# Varying a minibinder against a threonyl-tRNA synthetase editing subunit

The binder covers a patch of strands, loops and helix where aromatic and aliphatic side chains lie among charged ones. This surface belongs to the target, the editing subunit of a Nocardia threonyl-tRNA synthetase.

Target sequence: MRIFSSRCHRFEYRVTAASPCAVGLEPSDIGVTKPFFDCLLLLVGVERGDLALTGSAVDIVKRIAAQTSSSYIVIDGFAQWAEDDELLGPTTEFDVLASLADALDVLADLAERLEERGELVHLMPFGWSKIRRADVMDGQWTQHVTDVRRDAPAWARRGRSGWSLAPRMRVPCAGSRH

Starting 75-residue binder: SESEKEKEEEKKEFIAKLEIRLELAKEKGLSEEDVKIISEKIEALKKMPFESASFAMFDLHEALAFFLAYALQKQ

Structure prediction before any mutation:
């Protein structure tokens, strides 16, 4: 999971068009600009298997929110094809759809856990095309990149001795031919 | 600094994945006009510092992912 953090004076977006994987929205929310002030914007690139990392991600985000004195968290998430690459370029139909499904689950879990931990969170609607504007604060939080796997606690890294850091799920299409 | 070097490496990796995703979108019927527009945006990103490029990189990744999801569902 990759988290791109920006401390903003102001952030705003509006949704424009649904993709096939779009979450349901009220018609009155389509094309309407939603502003946020004094916020922490998180661009979350979800990779396959990141549901196991949401606990660590919550801890990291809460630390960032505290360090930045942020009053509100806005999450803008997407499926990232960060194929570590043994799967030579053939991004298959399965990999794309699987990445979109994982992203939805991971983002919902992350937002829910942050709210349970007392954060004010807005999760931007997954699967909608968006127009975004950000007035980002200067400094170390103009854009900060966190790789959750690298920043996980030592116990999490140690307990992963059988844990795959391998590339995304191999497509089983080369499997059993009769 | 090491942080700036890591950001430039991240940008390079993202752009390379955008180029791969664009090629797949071409194979799935993305119009030549849209391919040209996205290609020009990708070339512009190569010249931008990471902080200026990051939102545009995510927008392009998202747009191509949604196009591919649409194309893969369509029979």
């Amino acid at each position: 999971m990759r988290i791109f953090s920006s401390r903003c004076h102001r952030f705003e977006y509006r949704v424009t068009a649904a993709s096939p994987c779009a979450v349901g929205l009220e018609p009155s929310d389509i094309g309407v600009t939603k502003p946020f002030f004094d916020c922490l914007l998180l661009l979350v690139g979800v990779e396959r298997g990141d549901l196991a990392l949401t606990g660590s991600a919550v801890d990291i985000v809460k630390r960032i929110a505290a360090q930045t004195s942020s009053s509100y968290i806005v999450i803008d998430g997407f499926a990232q094809w960060a194929e570590d690459d043994e799967l030579l370029g053939p991004t298959t139909e399965f990999d794309v759809l699987a990445s979109l499904a994982d992203a939805l689950d991971v983002l919902a879990d992350l937002a829910e856990r942050l709210e349970e931990r007392g954060e004010l969170v807005h999760l931007m609607p997954f699967g909608w095309s968006k127009i975004r504007r950000a007035d980002v604060m200067d400094g170390q939080w103009t854009q900060h990149v966190t790789d959750v796997r690298r920043d996980a606690p030592a116990w999490a890294r140690r307990g992963r001795s059988g844990w795959s850091l391998a590339p995304r799920m191999r497509v089983p299409c080369a499997g059993s031919r009769h | 600094s090491e942080s700036e070097k890591e950001k430039e490496e991240e940008k390079k990796e993202f752009i390379a994945k955008l180029e791969i995703r664009l090629e797949l979108a071409k194979e799935k019927g993305l119009s030549e006009e849209d391919v040209k527009i996205i290609s020009e945006k990708i070339e512009a990103l190569k010249k931008m510092p990471f902080e200026s490029a990051s939102f545009a990189m995510f927008d392009l990744h998202e747009a191509l992912a949604f196009f591919l999801a649409y194309a893969l569902q369509k029979q």

All structures and effects here come from a model's assessment of the interface, and none is confirmed by experiment. Each step mutates the binder and is compared with the parent, the best design so far.

## Phenylalanine 50 to isoleucine

What happens when a branched side chain replaces this ring in helix 3?

Prediction: Binding is less likely, by the model, so the parent stays. Phe50 rests against the target's Phe4, Gln143 and Val145. The variant cannot be placed reliably, so lost packing is only a plausible explanation.

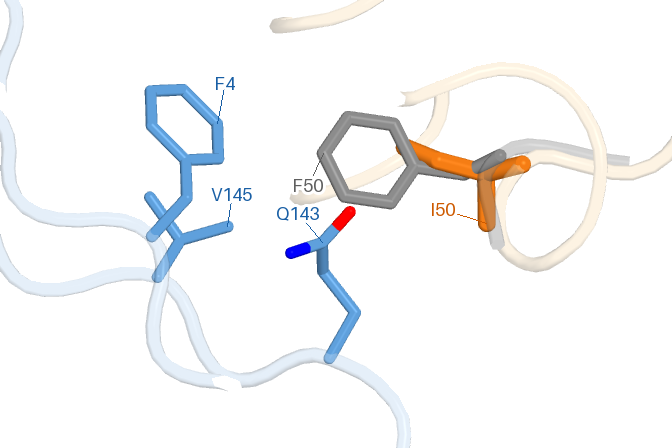
Phenylalanine 50 (gray) to isoleucine (orange), overlaid on the parent's pose, with target Phe4, Gln143 and Val145 (blue). Here and below, any dashes link polar atoms that lie close in one sampled model; the discussion ignores those that don't recur across predictions.

## Arginine 21 to leucine

How does removing this charge from helix 1 affect binding?

Prediction: The mutation is expected to enhance affinity and is kept. Both side chains touch target Trp81, but nonpolar leucine may suit that ring better. Binder Glu10 also gains contact with target Val145.

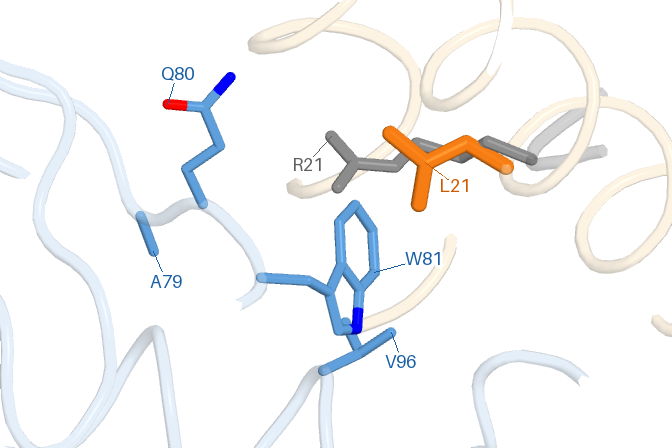
Arginine 21 to leucine, with target Trp81 and Val96.

## Lysine 17 to tyrosine

Does an aromatic ring suit this helix 1 position?

Prediction: Predicted affinity is lower, and lysine stays. Tyrosine still touches target Gln80 and hydrogen-bonds to the Trp81 backbone, and it removes a positive charge near target Arg2. However, the binder shifts and its Leu72 loses target Leu97, suggesting that the ring is awkward to accommodate.

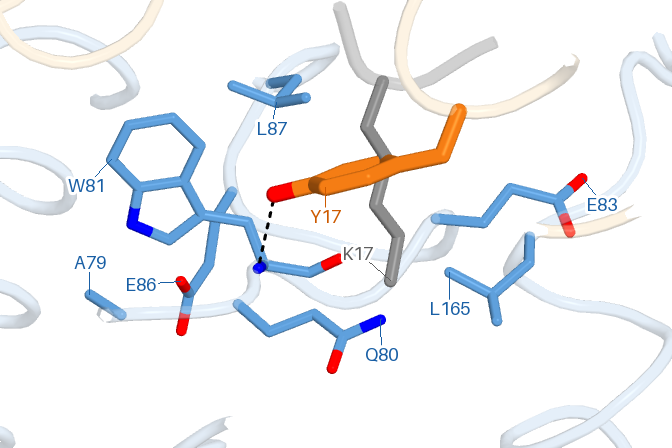
Lysine 17 to tyrosine, with target Gln80, Trp81 and Glu83.

## Alanine 65 to isoleucine

What does added bulk do here in helix 3?

Prediction: Predicted binding is improved, and this variant becomes the parent. Alanine only grazes target Leu100, whereas isoleucine packs against it, probably filling a hydrophobic gap. Binder Lys17 also moves away from target Arg2 and meets target Glu83.

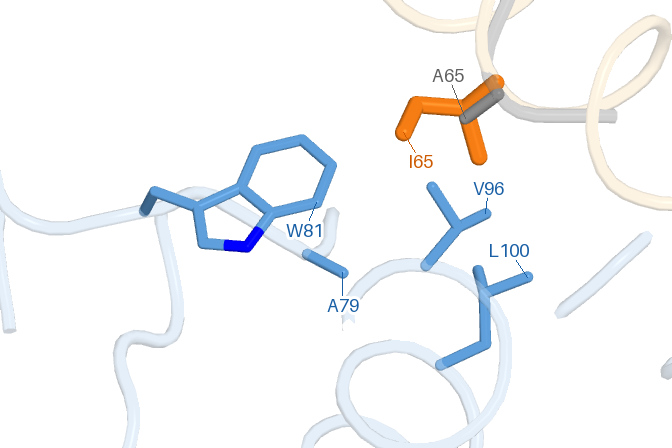
Alanine 65 to isoleucine, with target Trp81, Val96 and Leu100.

## Lysine 17 to tyrosine, with Ile65 present

Does tyrosine behave differently in this parent?

Prediction: It is again expected to reduce affinity and is dropped. The hydrogen bond to target Trp81 survives, but contact with target Glu83 goes. The binder shifts again, separating its Phe14 from target Phe4 and its Leu68 from target Val96.

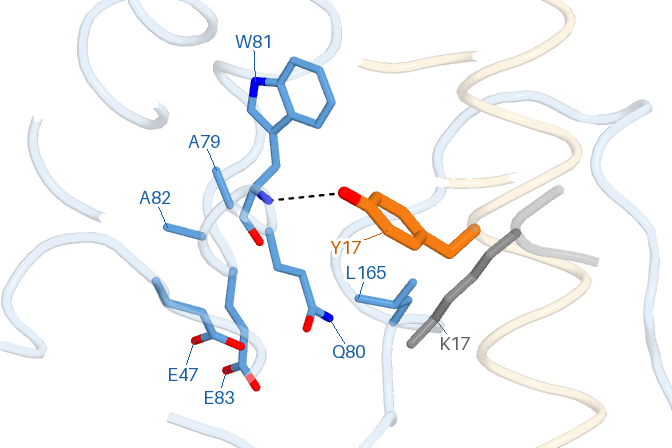
Lysine 17 to tyrosine, with target Glu47, Gln80, Trp81 and Glu83.

## Phenylalanine 66 to methionine

Can a flexible side chain stand in for this helix 3 ring?

Prediction: The change is predicted to impair binding, so phenylalanine remains. The ring lies across the target's Ser19, Gly127, Trp128 and Ser129. Methionine misses Gly127, perhaps because a slender chain covers this surface less well.

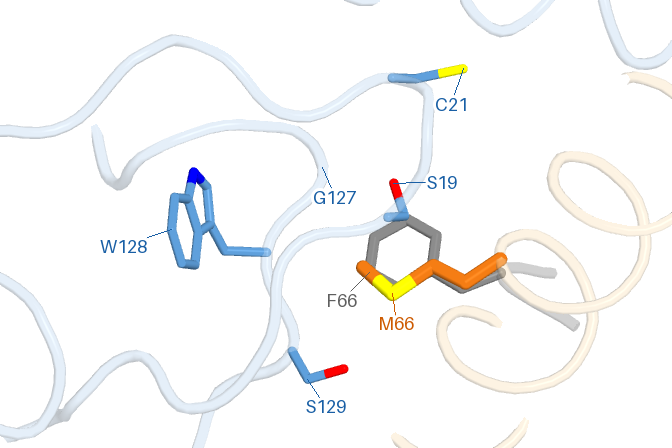
Phenylalanine 66 to methionine, with target Ser19, Gly127, Trp128 and Ser129.

## Leucine 72 to alanine

What follows from trimming a side chain near the end of helix 3?

Prediction: Predicted affinity is higher, and alanine is carried forward. It keeps target Leu97 but gives up Val96. Among other changes, binder His61 gains target Gln80, while binder Glu62 loses its salt bridge to target Lys130. These contacts do not clearly explain the gain.

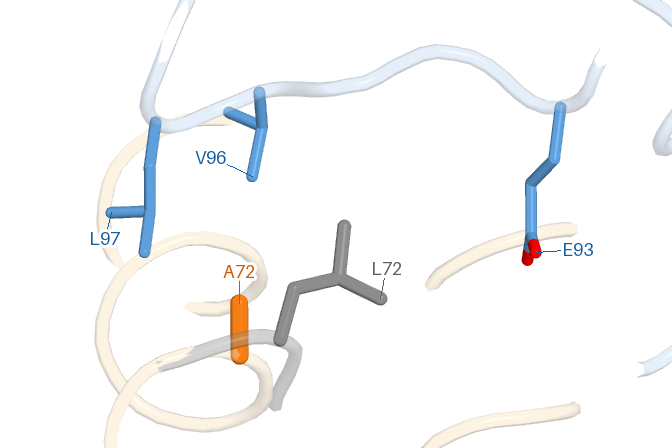
Leucine 72 to alanine, with target Glu93, Val96 and Leu97.

## Glutamate 6 to serine

Does this charge early in helix 1 matter?

Prediction: Predicted binding is essentially unchanged, and the parent stays. Neither side chain makes lasting contact with the target.

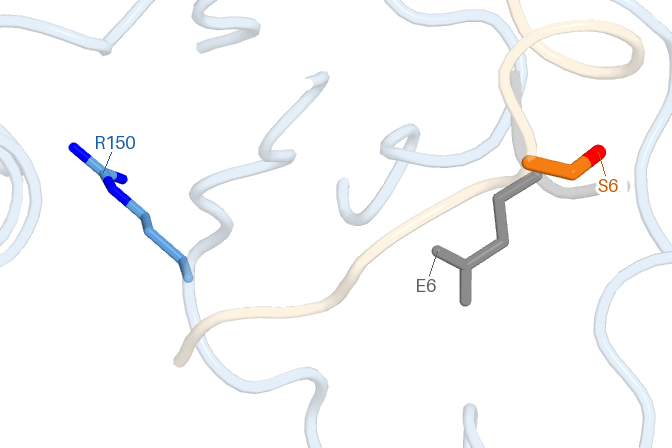
Glutamate 6 to serine, with target Arg150.

## Phenylalanine 66 to leucine

How does a branched hydrophobic residue fare here?

Prediction: The variant is less likely to bind, by the model, and is set aside. Leucine reaches the target's Ser19 and Ser129 but loses Gly127 and Trp128. As with methionine, the ring's broad face seems to be missed.

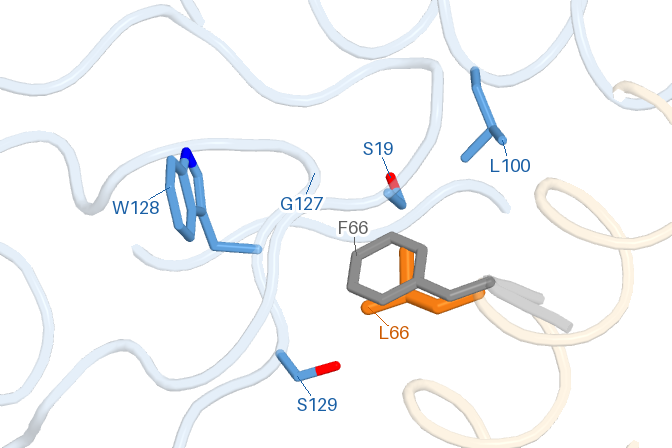
Phenylalanine 66 to leucine, with target Ser19, Gly127, Trp128 and Ser129.

## Lysine 7 to tyrosine, phenylalanine 58 to tyrosine, glutamate 62 to glutamine and phenylalanine 66 to leucine

What do these mutations in helices 1 and 3 do together?

Prediction: Predicted affinity is far lower, and none is kept. The binder sits differently. Its residue 7 loses a hydrogen bond to the backbone of target Gln143, residue 58 leaves target Phe4 and Leu43, residue 62 loses its salt bridge to target Arg132, and residue 66 leaves target Trp128. Both new tyrosines reach target Leu165 instead. The size of the loss cannot be pinned on one mutation.

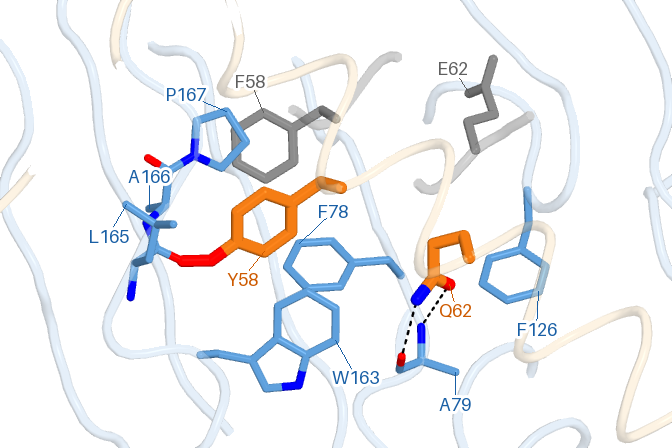
Phenylalanine 58 to tyrosine and glutamate 62 to glutamine, with target Phe78, Ala79, Trp163 and Leu165.

## Glutamate 62 to glutamine

What does neutralizing this helix 3 residue do by itself?

Prediction: Predicted binding is reduced, so glutamate stays. It forms a salt bridge with target Arg132 and a hydrogen bond to the Lys130 backbone, and glutamine trades both for contact with target Phe78. Those bonds apparently outweigh any repulsion from nearby target Asp76.

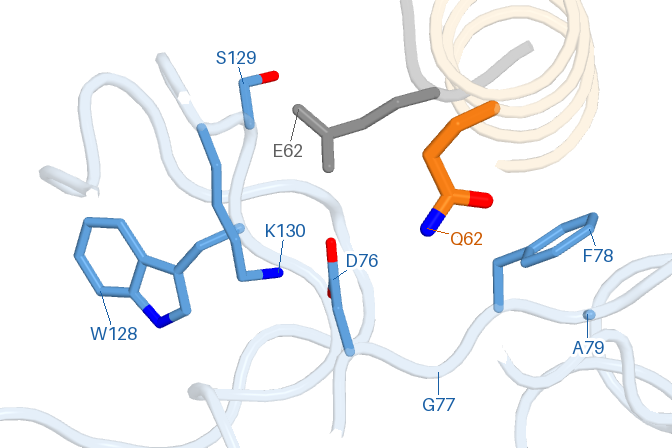
Glutamate 62 to glutamine, with target Asp76, Phe78 and Lys130.

## Glutamate 6 to aspartate

Does shortening this acidic side chain make a difference?

Prediction: Expected affinity is about the same, and the parent is retained. Like glutamate and serine, aspartate has no stable partner on the target.

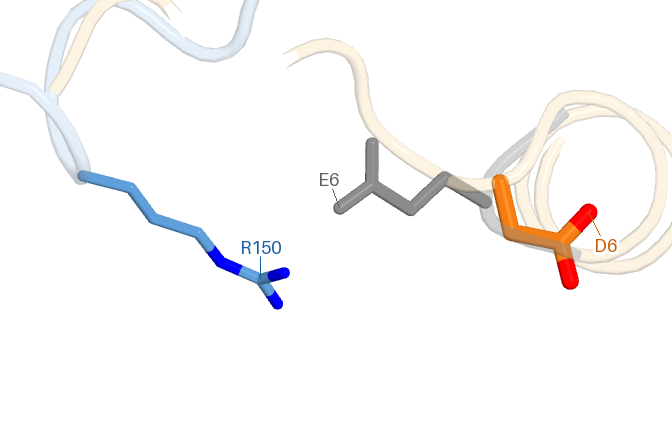
Glutamate 6 to aspartate, with target Arg150.

## Serine 3 to threonine, lysine 17 to arginine, lysine 28 to isoleucine and phenylalanine 66 to leucine

What happens when changes along helix 1 accompany Leu66?

Prediction: The set is predicted to impair binding and is dropped. Arg17 gains a salt bridge to target Glu47 and a hydrogen bond to target Gln80, while Thr3 makes no lasting contact. Ile28 exchanges a salt bridge with target Glu93 for contact with target Met169, and Leu66 again lacks target Trp128. Leu66, unfavorable alone, probably contributes, but the other effects cannot be separated.

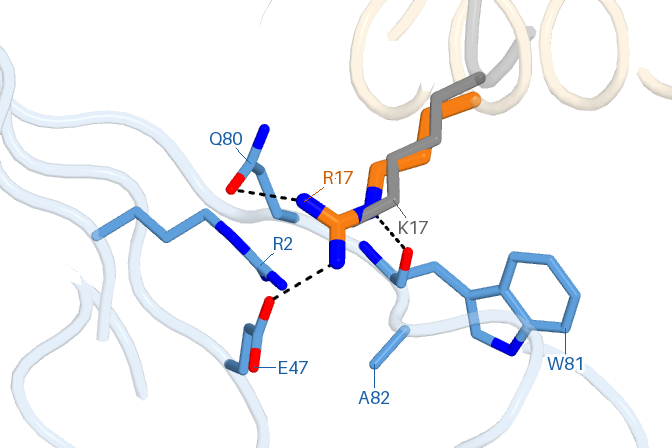
Lysine 17 to arginine, with target Arg2, Glu47, Gln80 and Trp81.

## Leucine 68 to isoleucine

Does the branching of this helix 3 side chain matter?

Prediction: Predicted binding is about unchanged, so leucine remains. Both residues touch target Val96, and isoleucine also reaches Glu93. Helix 1 gains contacts while binder His61 loses target Gln80, with no evident net benefit.

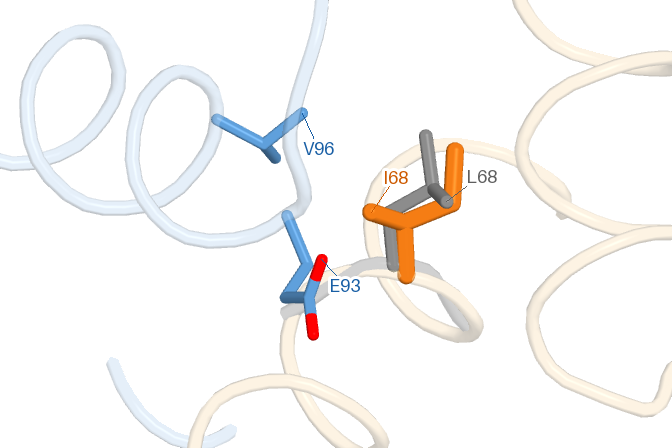
Leucine 68 to isoleucine, with target Glu93 and Val96.

## Lysine 28 to arginine, serine 54 to isoleucine, phenylalanine 55 to leucine and alanine 72 to leucine

How does this combination across helices 1 and 3 fare?

Prediction: It is expected to enhance affinity, and the whole set is kept. Arg28 preserves the salt bridge to target Glu93. Ile54 packs against target Gln143, which serine only brushed. Leu55 keeps target Ala134 and swaps Leu41 and Leu43 for Arg132 and Arg133. Binder Leu72 regains target Val96, and binder Glu62 again pairs with target Lys130. Added packing may help, but no single mutation can be credited.

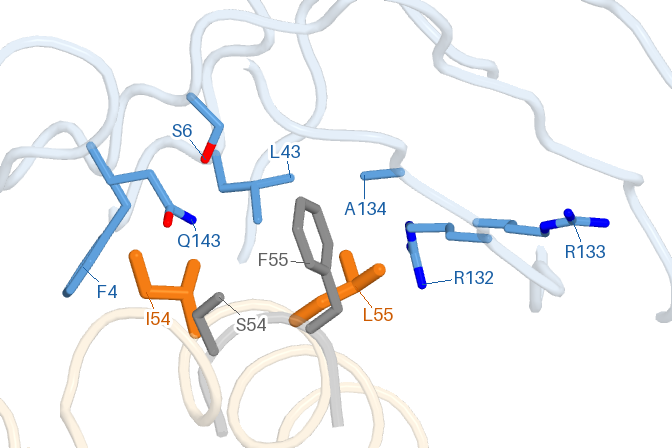
Phenylalanine 55 to leucine and serine 54 to isoleucine, with target Arg132, Arg133, Ala134 and Gln143.

## The resulting design

This last variant is the best overall, with predicted binding far better than the start's. It differs from the start by Leu21, Arg28, Ile54, Leu55 and Ile65.

Final sequence: SESEKEKEEEKKEFIAKLEILLELAKERGLSEEDVKIISEKIEALKKMPFESAILAMFDLHEALIFFLAYALQKQ

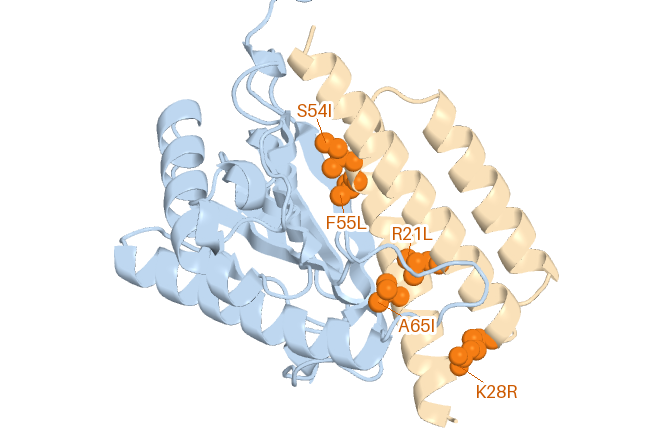
The final complex, with the target pale blue, the binder pale orange and side chains that differ from the start as orange spheres.

## What does this target want from a binder?

The predictions favor broad hydrophobic packing. Single mutations support leucine at binder position 21 against target Trp81, isoleucine at 65 against target Leu100, and phenylalanine at 50 and 66, against target Phe4 and Trp128 respectively. The binder's Phe14 and Phe58 cover target Phe78, though neither is varied alone.

They also favor glutamate at binder position 62, facing target Lys130 and Arg132. The binder's Arg28, Ile54 and Leu55 are supported only as a group that includes Leu72, and alanine is preferred at 72 when compared alone. Position 6 tolerates serine or aspartate, and 68 accepts isoleucine.

The model disfavors replacing the rings at binder positions 50 and 66 with the aliphatic side chains tried, neutralizing Glu62, and placing tyrosine at 17, where a local hydrogen bond survives but the binder shifts and loses packing elsewhere.